The starting design is an antibody Fv, a VH paired with a VL, set against the Veg protein from the Terrabacteria group.

Target sequence, possibly a single domain: MNISDIRDEIKSLVNKEIMLKVSGSRAKTTMMKGIVNEVYSNIFTVLVDGVNKSFTYADVAIGDVCIYHM

Starting design: VH: QVQLVQSGAEVKKPGASVKVSCKASGYTFDDFAINWVRQAPGQGLEWMGLIIVIVGVTNYAQKLQGRVTMTTDTSTSTAYMELRSLRSDDTAVYYCARGLIFLGLDYWGQGTLVTVSS VL: DIQMTQSPSSLSASVGDRVTITCKASQNIHTPLGWYQQKPGKAPKRLIYSASRLSSGVPSRFSGSGSGTEFTLTISNLQPEDFATYYCQQDLDLPFTFGQGTKLEIK

The two are predicted to dock like this:
């Protein structure tokens, strides 16, 4: 999927709770749960434990951020 | 080369339980959810639930709450679905299917026929 | 729960025809909608995801369109191997739900 396709799919999730698997450096994996908040041209935000966190559509495209239905 | 291989057909009596296995290969098991879908003879597809493999979090169809348990064994890349207190209307082919957001159910197991008869 | 309603329930067509199957959602689902083909005795196969994205290995004579509440699957240049039952499925919200199916028979 390209960036615009991912952005359109993320728009459908606004105000829905999702789970994210975020792959970091040195094979570090972080799991987080939050509500999709805002969708911008190159990023979207997720409210996680009261904190807005930003993610790029590019990271979703390459699999560094995996998203699951809750 | 993604493959989901399910356990063989089962014949059960009402009130029994069944546990169907689904062995995954050809991909990183922890990256996906495993969904379970059933199909009664001659008819449509019914979503039963899913398990998010890496964290073991489940979501079940409301009509099956209390009767179904979905688990995984990541050391063998295998998902399991157990349905308890079987009734004749649980007779169906049971499928496992891999899923991730935006992808739908992209790969399916071959199906496992469970027949519940007195 | 989001209900998915397919039409028609069945249809007959000839090899070479163009056929269209429709799927209606009971509420706006945006684009998380898949199309699945199932042949007798076989597991379903994903044809389309995200309303219009063709799965790898699926012939280009299959196409999907729509967003919101109305979606279509179009099969152009119908082939004998396209005999099957077709299901739509929404994957916006749990529980995931399927349409009731459309059986495609070749005359």
């Amino acid at each position: 999927m390209n960036i615009s396709d991912i952005r359109d799919e993320i728009k459908s999730l606004v105000n829905k709770e999702i789970m994210l698997k975020v792959s970091g450096s040195r094979a570090k994996t972080t799991m987080m749960k939050g509500i999709v908040n805002e969708v911008y041209s190159n990023i979207f935000t997720v409210l996680v434990d009261g904190v807005n966190k930003s993610f790029t559509y590019a990271d979703v495209a390459i699999g560094d951020v995996c998203i699951y239905h809750m | 080369q993604v493959q989901l291989v399910q356990s063989g057909a089962e014949v059960k009596k009402p009130g029994a339980s069944v546990k169907v296995s689904c062995k995954a290969s050809g991909y990183t098991f922890d990256d996906f959810a495993i969904n379970w879908v059933r199909q009664a003879p001659g008819q449509g597809l019914e979503w039963m639930g899913l398990i998010i493999v890496i964290v073991g979090v489940t979501n079940y169809a409301q009509k099956l709450q209390g009767r179904v348990t979905m688990t995984t064994d990541t050391s063998t890349s295998t998902a399991y679905m157990e349905l308890r207190s079987l009734r004749s209307d649980d007779t169906a082919v049971y499928y496992c299917a891999r899923g991730l957001i935006f992808l739908g159910l992209d790969y399916w197991g071959q199906g496992t026929l469970v027949t519940v008869s007195s | 729960d989001i209900q998915m309603t397919q039409s028609p329930s069945s249809l007959s067509a000839s090899v070479g025809d163009r056929v269209t199957i429709t799927c209606k959602a009971s509420q706006n689902i945006h684009t998380p909608l898949g199309w699945y083909q199932q042949k007798p005795g076989k597991a379903p196969k994903r044809l389309i995801y995200s309303a219009s994205r063709l799965s790898s290995g699926v012939p280009s004579r299959f196409s999907g369109s729509g967003s919101g509440t109305e979606f279509t699957l179009t099969i152009s240049n119908l082939q004998p191997e396209d005999f099957a039952t077709y299901y739509c499925q929404q994957d916006l919200d749990l529980p995931f739900t399927f349409g009731q199916g459309t059986k495609l028979e070749i005359k």

Every structure and every outcome here is computed, and none is measured. Numbering runs sequentially along each chain; antibody residues carry VH or VL, and all others are the target's.

VH lies across the target's strands, with CDR-H2 on Met19, Lys21 and Met31. In CDR-H3, VH Ile101 sits against Leu13, Ile67 and His69 and makes a backbone hydrogen bond with Ile67. VL meets the helical residues Asp5, Glu9 and Ser12, while CDR-L3 reaches Lys16, His69 and Met70. Each step mutates the best design so far, which we call the reference.

## Step 1: VL T31P and P32R

Together, VL T31P and P32R leave the ranking about level. In CDR-L1, VL Thr31 gives up its hydrogen bond to Glu9, but VL Arg32 forms a salt bridge there. VL Pro31 picks up Ser12 as three other residues let it go. This looks like an even trade, and the reference stays.

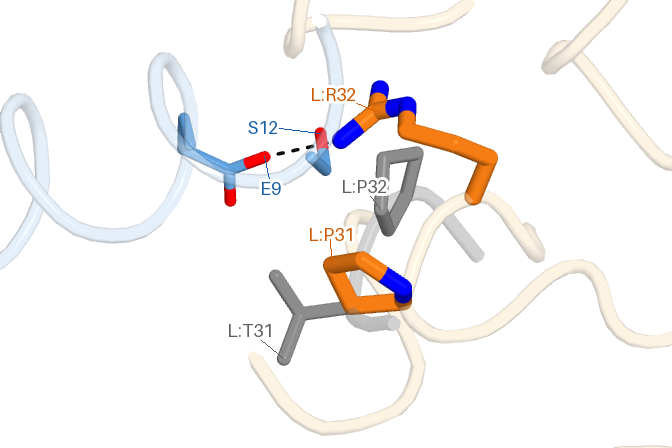
VL T31P and P32R near Glu9 and Ser12, with old side chains gray, new ones orange and target residues blue. Dashes in these pictures mark polar contacts in a single prediction; the text follows the consensus of the predictions, so the two can differ.

## Step 2: VL L94I

VL L94I is a large predicted loss. The leucine in CDR-L3 rests on His69 and Met70; with isoleucine, the complex cannot be placed reliably. The two are isomers, so branching next to the backbone may be the difficulty.

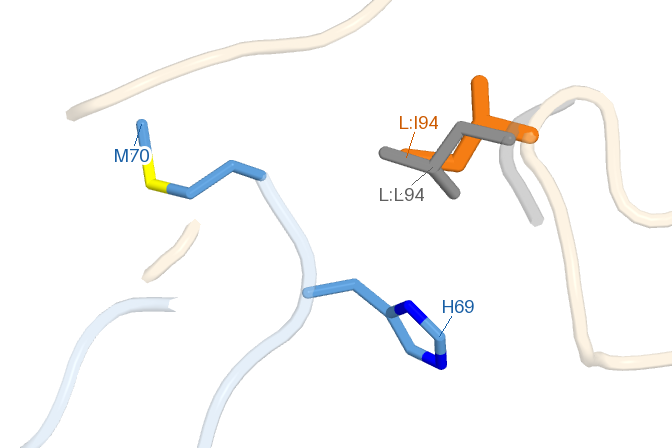
VL L94I beside His69 and Met70.

## Step 3: VH I52D

With VH I52D, the design ranks far lower. The CDR-H2 isoleucine lies against Met19 and Tyr68, and the aspartate variant finds no dependable binding position. A charge probably pays dearly for shedding water on this nonpolar patch.

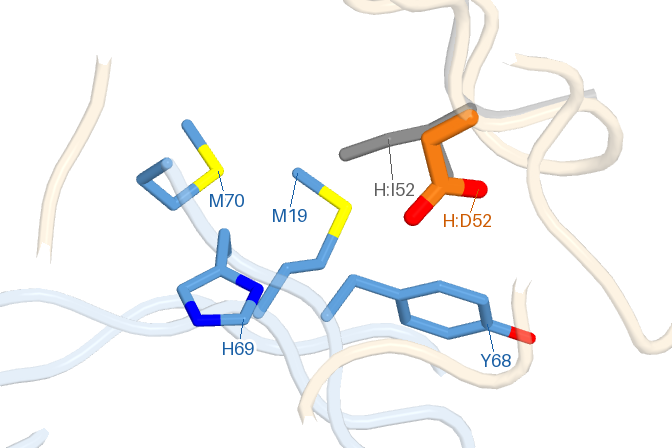
VH I52D, laid onto the earlier design's pose, with Met19, Tyr68, His69 and Met70.

## Step 4: VL H30L

VL H30L comes out behind in the prediction. Leucine touches Ser12 just as histidine does, but the neighboring VL Thr31 loses its hydrogen bond to Glu9. That may outweigh a new backbone hydrogen bond between VL Leu92 and His69.

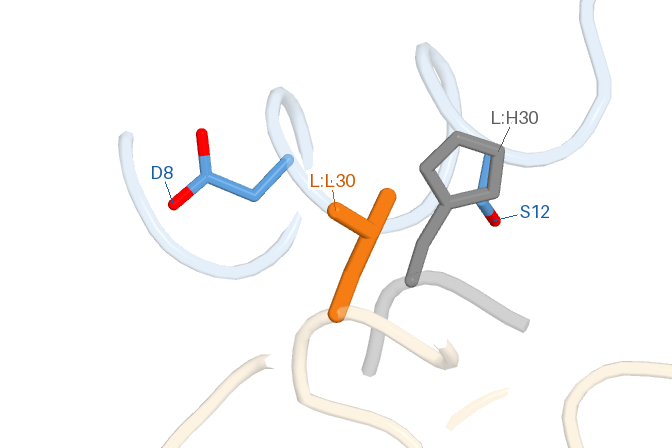
VL H30L with Asp8 and Ser12.

## Step 5: VH I52R

VH I52R is far inferior by the score. Again, no trustworthy arrangement replaces the isoleucine's fit against Met19 and Tyr68. Since both signs of charge fare badly, the site seems to want a nonpolar side chain.

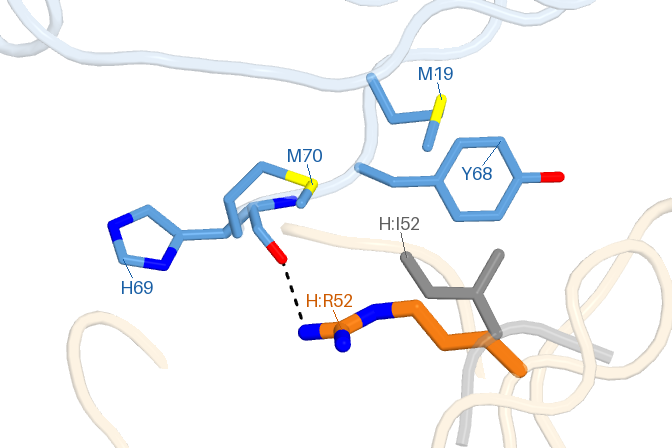
VH I52R with Met19, Tyr68, His69 and Met70.

## Step 6: VH L100I

VH L100I ranks about even with the reference. This CDR-H3 position keeps Tyr68 and adds Cys66, and VL Leu92 gains a backbone hydrogen bond to His69. The extra contacts bring no clear advantage, so we keep leucine.

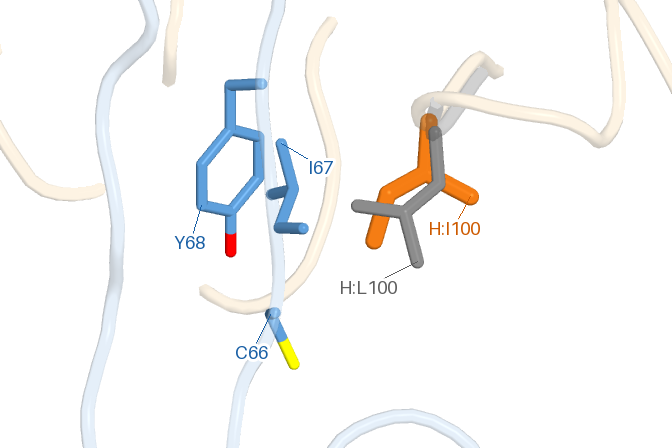
VH L100I alongside Cys66, Ile67 and Tyr68.

## Step 7: VL F96M

The prediction hardly moves with VL F96M. Phenylalanine in CDR-L3 leans on His69, whereas methionine only grazes it. New contacts may compensate, from VH Leu100 to Cys66 and from VL Asp91 to His69. The reference stands.

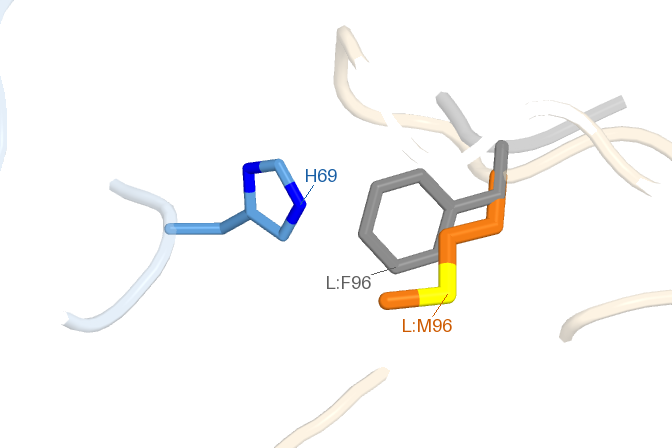
VL F96M next to His69.

## Step 8: VH L100M and I101L

Pairing VH L100M with I101L gives roughly a tie. VH Met100 trades Tyr68 for Cys66, while VH Leu101 retains Leu13, Ile67, His69 and the backbone hydrogen bond. These nonpolar replacements seem tolerated together, but neither is carried forward.

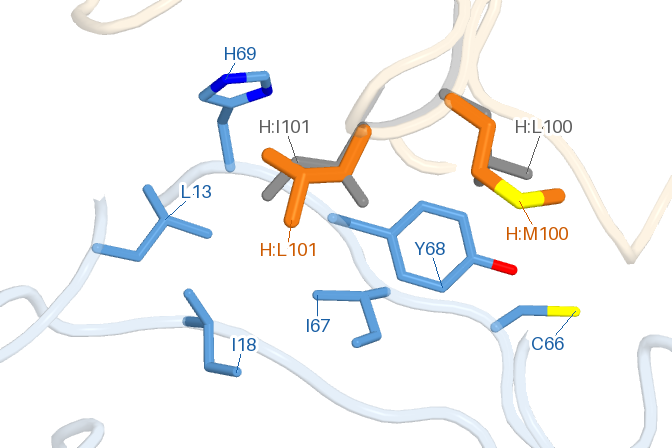
VH L100M and I101L among Leu13, Cys66, Ile67, Tyr68 and His69.

## Step 9: VH I101L and VL L92F

VH I101L with VL L92F is a predicted loss. VH Leu101 now lacks the backbone hydrogen bond to Ile67, VL Phe92 keeps Lys16 but leaves Ser12, and VH Ile52 parts from Met19. The bulky ring in CDR-L3 may shift the fit, though neither mutation is tested alone.

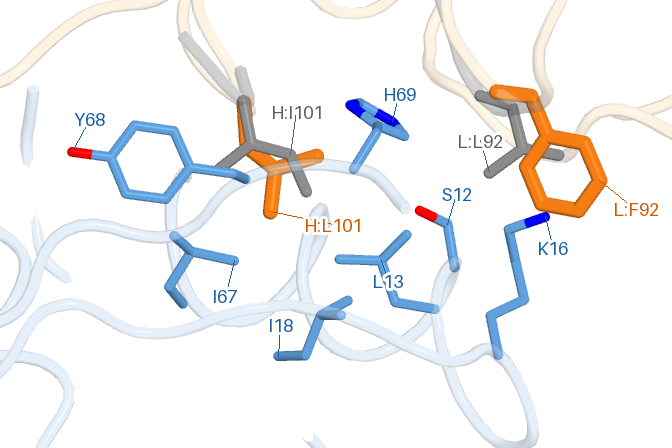
VH I101L and VL L92F with Ser12, Leu13, Lys16, Ile67 and His69.

## Step 10: VH I54E

VH I54E ranks higher and becomes the reference. Like isoleucine, glutamate lies along Lys21 and Met31, but it adds a salt bridge to Lys21. Its methylenes can preserve the packing while its tip meets the charge, a likely source of the gain. VH Asp30 and VL Leu92 also gain backbone hydrogen bonds, to Lys21 and His69 respectively, and VH Leu100 reaches Cys66.

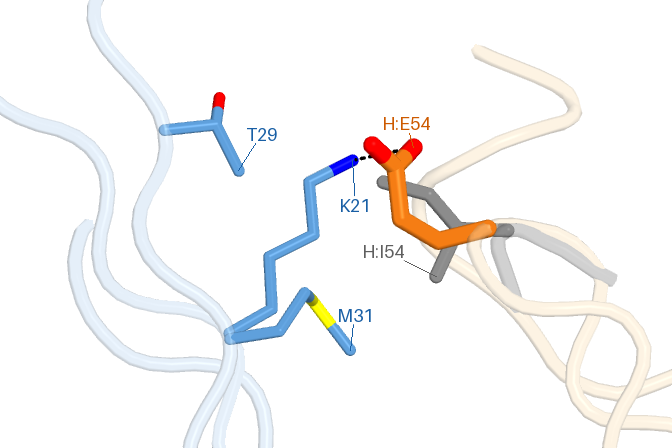
VH I54E with Lys21, Thr29 and Met31.

## Step 11: VH V57E and I101Y

VH V57E and I101Y together come out ahead in the prediction, and both enter the reference. In CDR-H2, a valine that only brushes Met19 and Met70 becomes a glutamate paired with Lys33. VH Tyr101 keeps Leu13, Ile67, His69 and the backbone hydrogen bond, drops Tyr68, and hydrogen-bonds to Ser12. VL Leu92 loses its bond to His69. Either mutation could help, and this step cannot separate them.

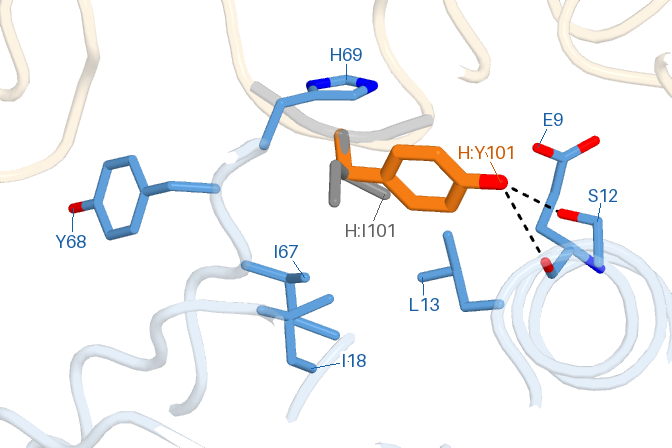
VH I101Y with Glu9, Ser12, Leu13, Ile67 and His69.

## Step 12: VH V55T

By the score, VH V55T is inferior. Threonine has nearly valine's shape and touches the same Met19 and Met31, so the contacts offer no explanation. Perhaps a hydroxyl is poorly satisfied against two methionines.

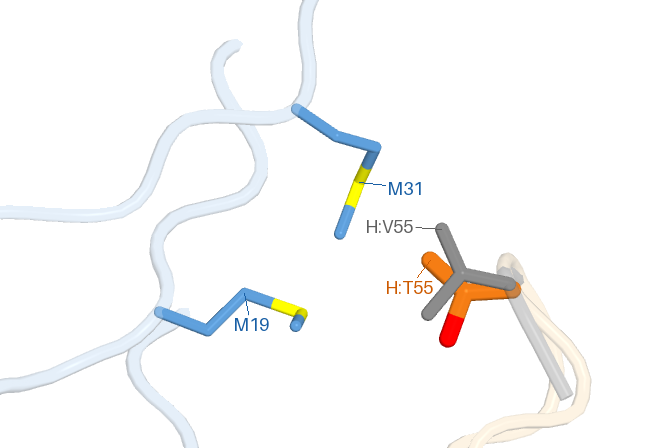
VH V55T against Met19 and Met31.

## Step 13: VH I52V

VH I52V makes little predicted difference. Valine still covers Met19 and Tyr68, and VH Glu57 now touches Met19 too. Losing one carbon appears acceptable while the position remains nonpolar. Isoleucine stays.

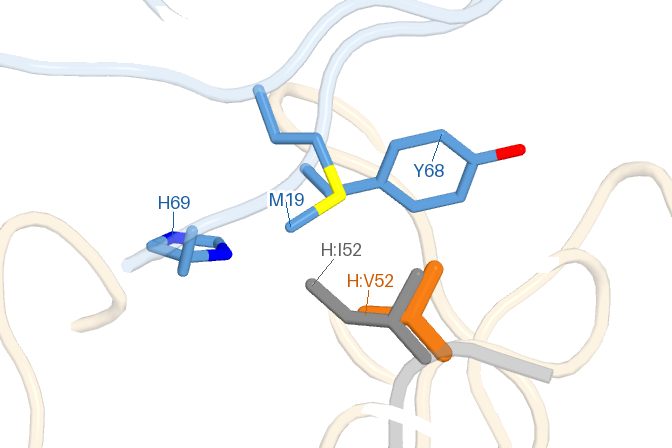
VH I52V with Met19, Tyr68 and His69.

## Step 14: VL L92M

With VL L92M, the ranking holds steady. Methionine reproduces leucine's contacts with Ser12 and Lys16, as we might expect from a nonpolar chain of similar size. The reference is unchanged.

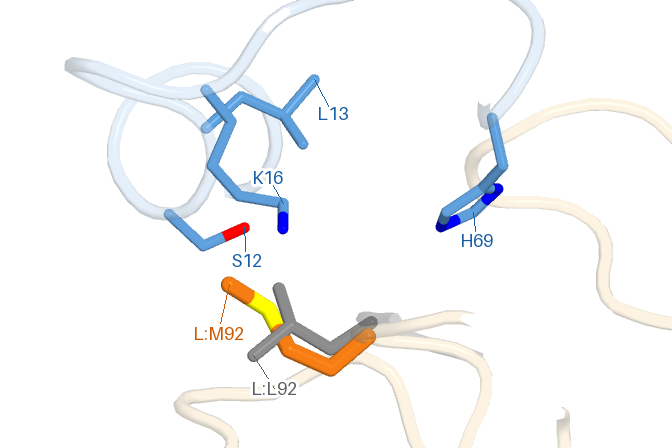
VL L92M among Ser12, Leu13, Lys16 and His69.

## Step 15: VH Y101N

VH Y101N falls far behind in the prediction. Asparagine keeps the backbone hydrogen bond to Ile67 and adds a hydrogen bond to His69, but loses Leu13 and Ser12. A short polar group apparently cannot replace the nonpolar bulk that reaches Leu13.

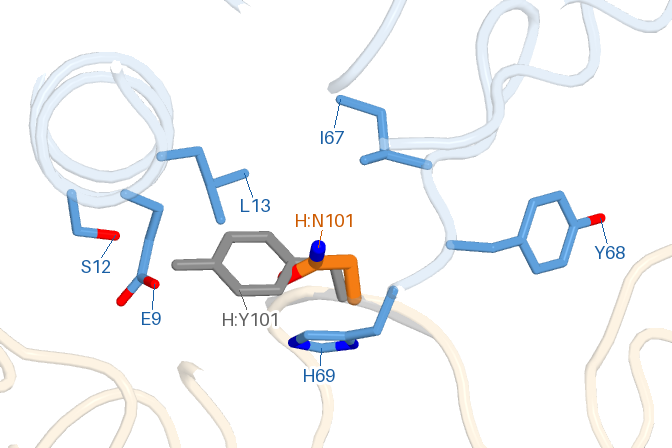
VH Y101N with Ser12, Leu13, Ile67 and His69.

## Step 16: VL L92S

VL L92S ranks lower. Serine exchanges leucine's packing against Ser12 and Lys16 for a hydrogen bond to Lys16. Taken with methionine, this suggests that a medium-sized nonpolar chain serves better here than a small polar one.

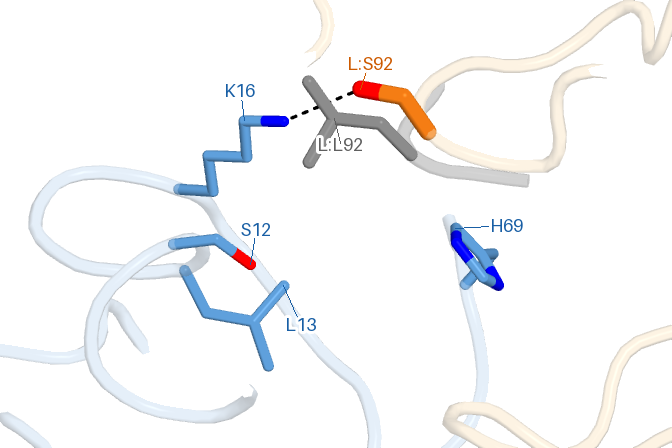
VL L92S near Ser12, Leu13, Lys16 and His69.

## Step 17: VL P32L

VL P32L brings a large predicted gain and becomes the reference. Proline rests on Ser12, yet leucine only skims Glu9, Ser12 and Leu13, so its own contacts explain little. Elsewhere, VH Tyr101 gains Ile18 and Tyr68, VL Asp91 adds a hydrogen bond to His69, and VH Phe102 leaves Val60 and Ile67. Replacing the rigid proline may let the neighboring loops settle differently.

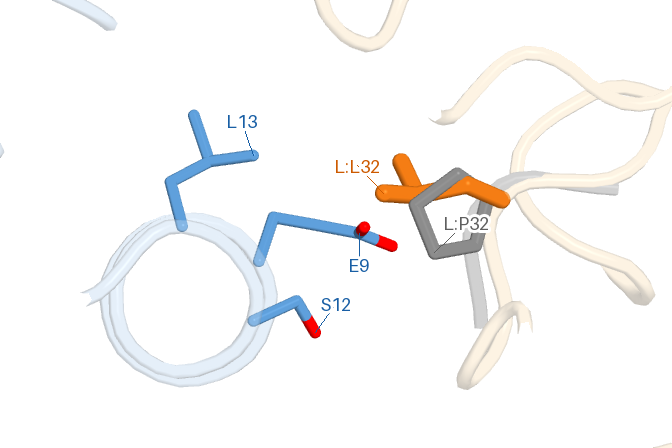
VL P32L with Glu9, Ser12 and Leu13.

## Step 18: VH Y101I

Reverting with VH Y101I is a predicted loss. Isoleucine holds Leu13, Ile67, His69 and the backbone hydrogen bond but misses Ile18 and Tyr68, and VL Asp91 loses its added bond to His69. This isolates tyrosine's advantage in the present reference, probably a matter of the ring's broader reach.

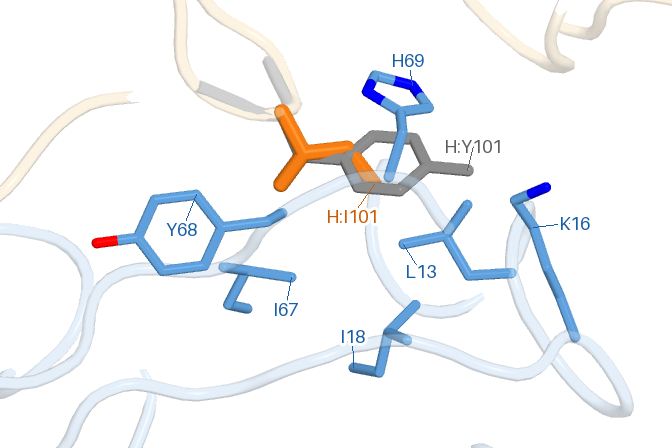
VH Y101I with Leu13, Ile18, Ile67, Tyr68 and His69.

## The resulting design

The best design is the reference from step 17, carrying VH I54E, V57E and I101Y with VL P32L. It ranks far higher than the start, and its interface is predicted with confidence.

Final design: VH: QVQLVQSGAEVKKPGASVKVSCKASGYTFDDFAINWVRQAPGQGLEWMGLIIVEVGETNYAQKLQGRVTMTTDTSTSTAYMELRSLRSDDTAVYYCARGLYFLGLDYWGQGTLVTVSS VL: DIQMTQSPSSLSASVGDRVTITCKASQNIHTLLGWYQQKPGKAPKRLIYSASRLSSGVPSRFSGSGSGTEFTLTISNLQPEDFATYYCQQDLDLPFTFGQGTKLEIK

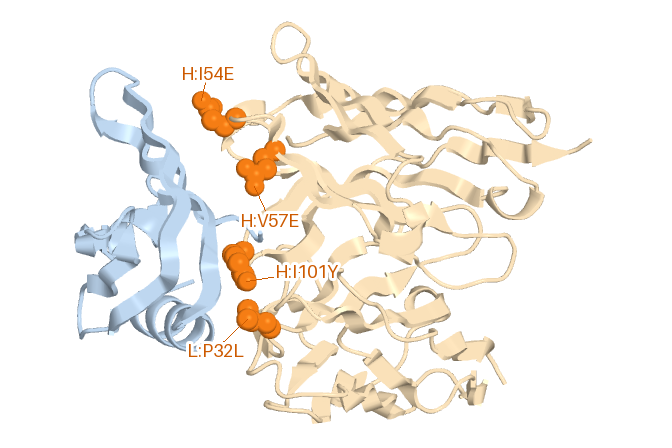
The whole final complex, target pale blue and binder pale orange, with side chains that differ from the start as orange spheres.

## What this target wants

The predictions favor a nonpolar center with matched charges around it. At VH 101, they prefer tyrosine, spanning Leu13, Ile18 and Ile67 through His69, with a backbone hydrogen bond to Ile67. The patch of Met19, Met31 and Tyr68 suits isoleucine or valine at VH 52 and valine at VH 55. Leucine is favored at VL 32 and VL 94, and leucine or methionine at VL 92.

Around that center, glutamate at VH 54 complements Lys21. Glutamate at VH 57 pairs with Lys33, though its separate benefit is untested. The modelled interface also retains salt bridges from VH Asp31 to Lys21, VL Asp93 to Lys16 and VL Arg53 to Asp5.

The predictions argue most strongly against charge at VH 52, asparagine at VH 101 and isoleucine at VL 94. They also disfavor threonine at VH 55, serine at VL 92 and leucine at VL 30. On this surface, a new polar contact looks most useful when the packing beneath it is preserved.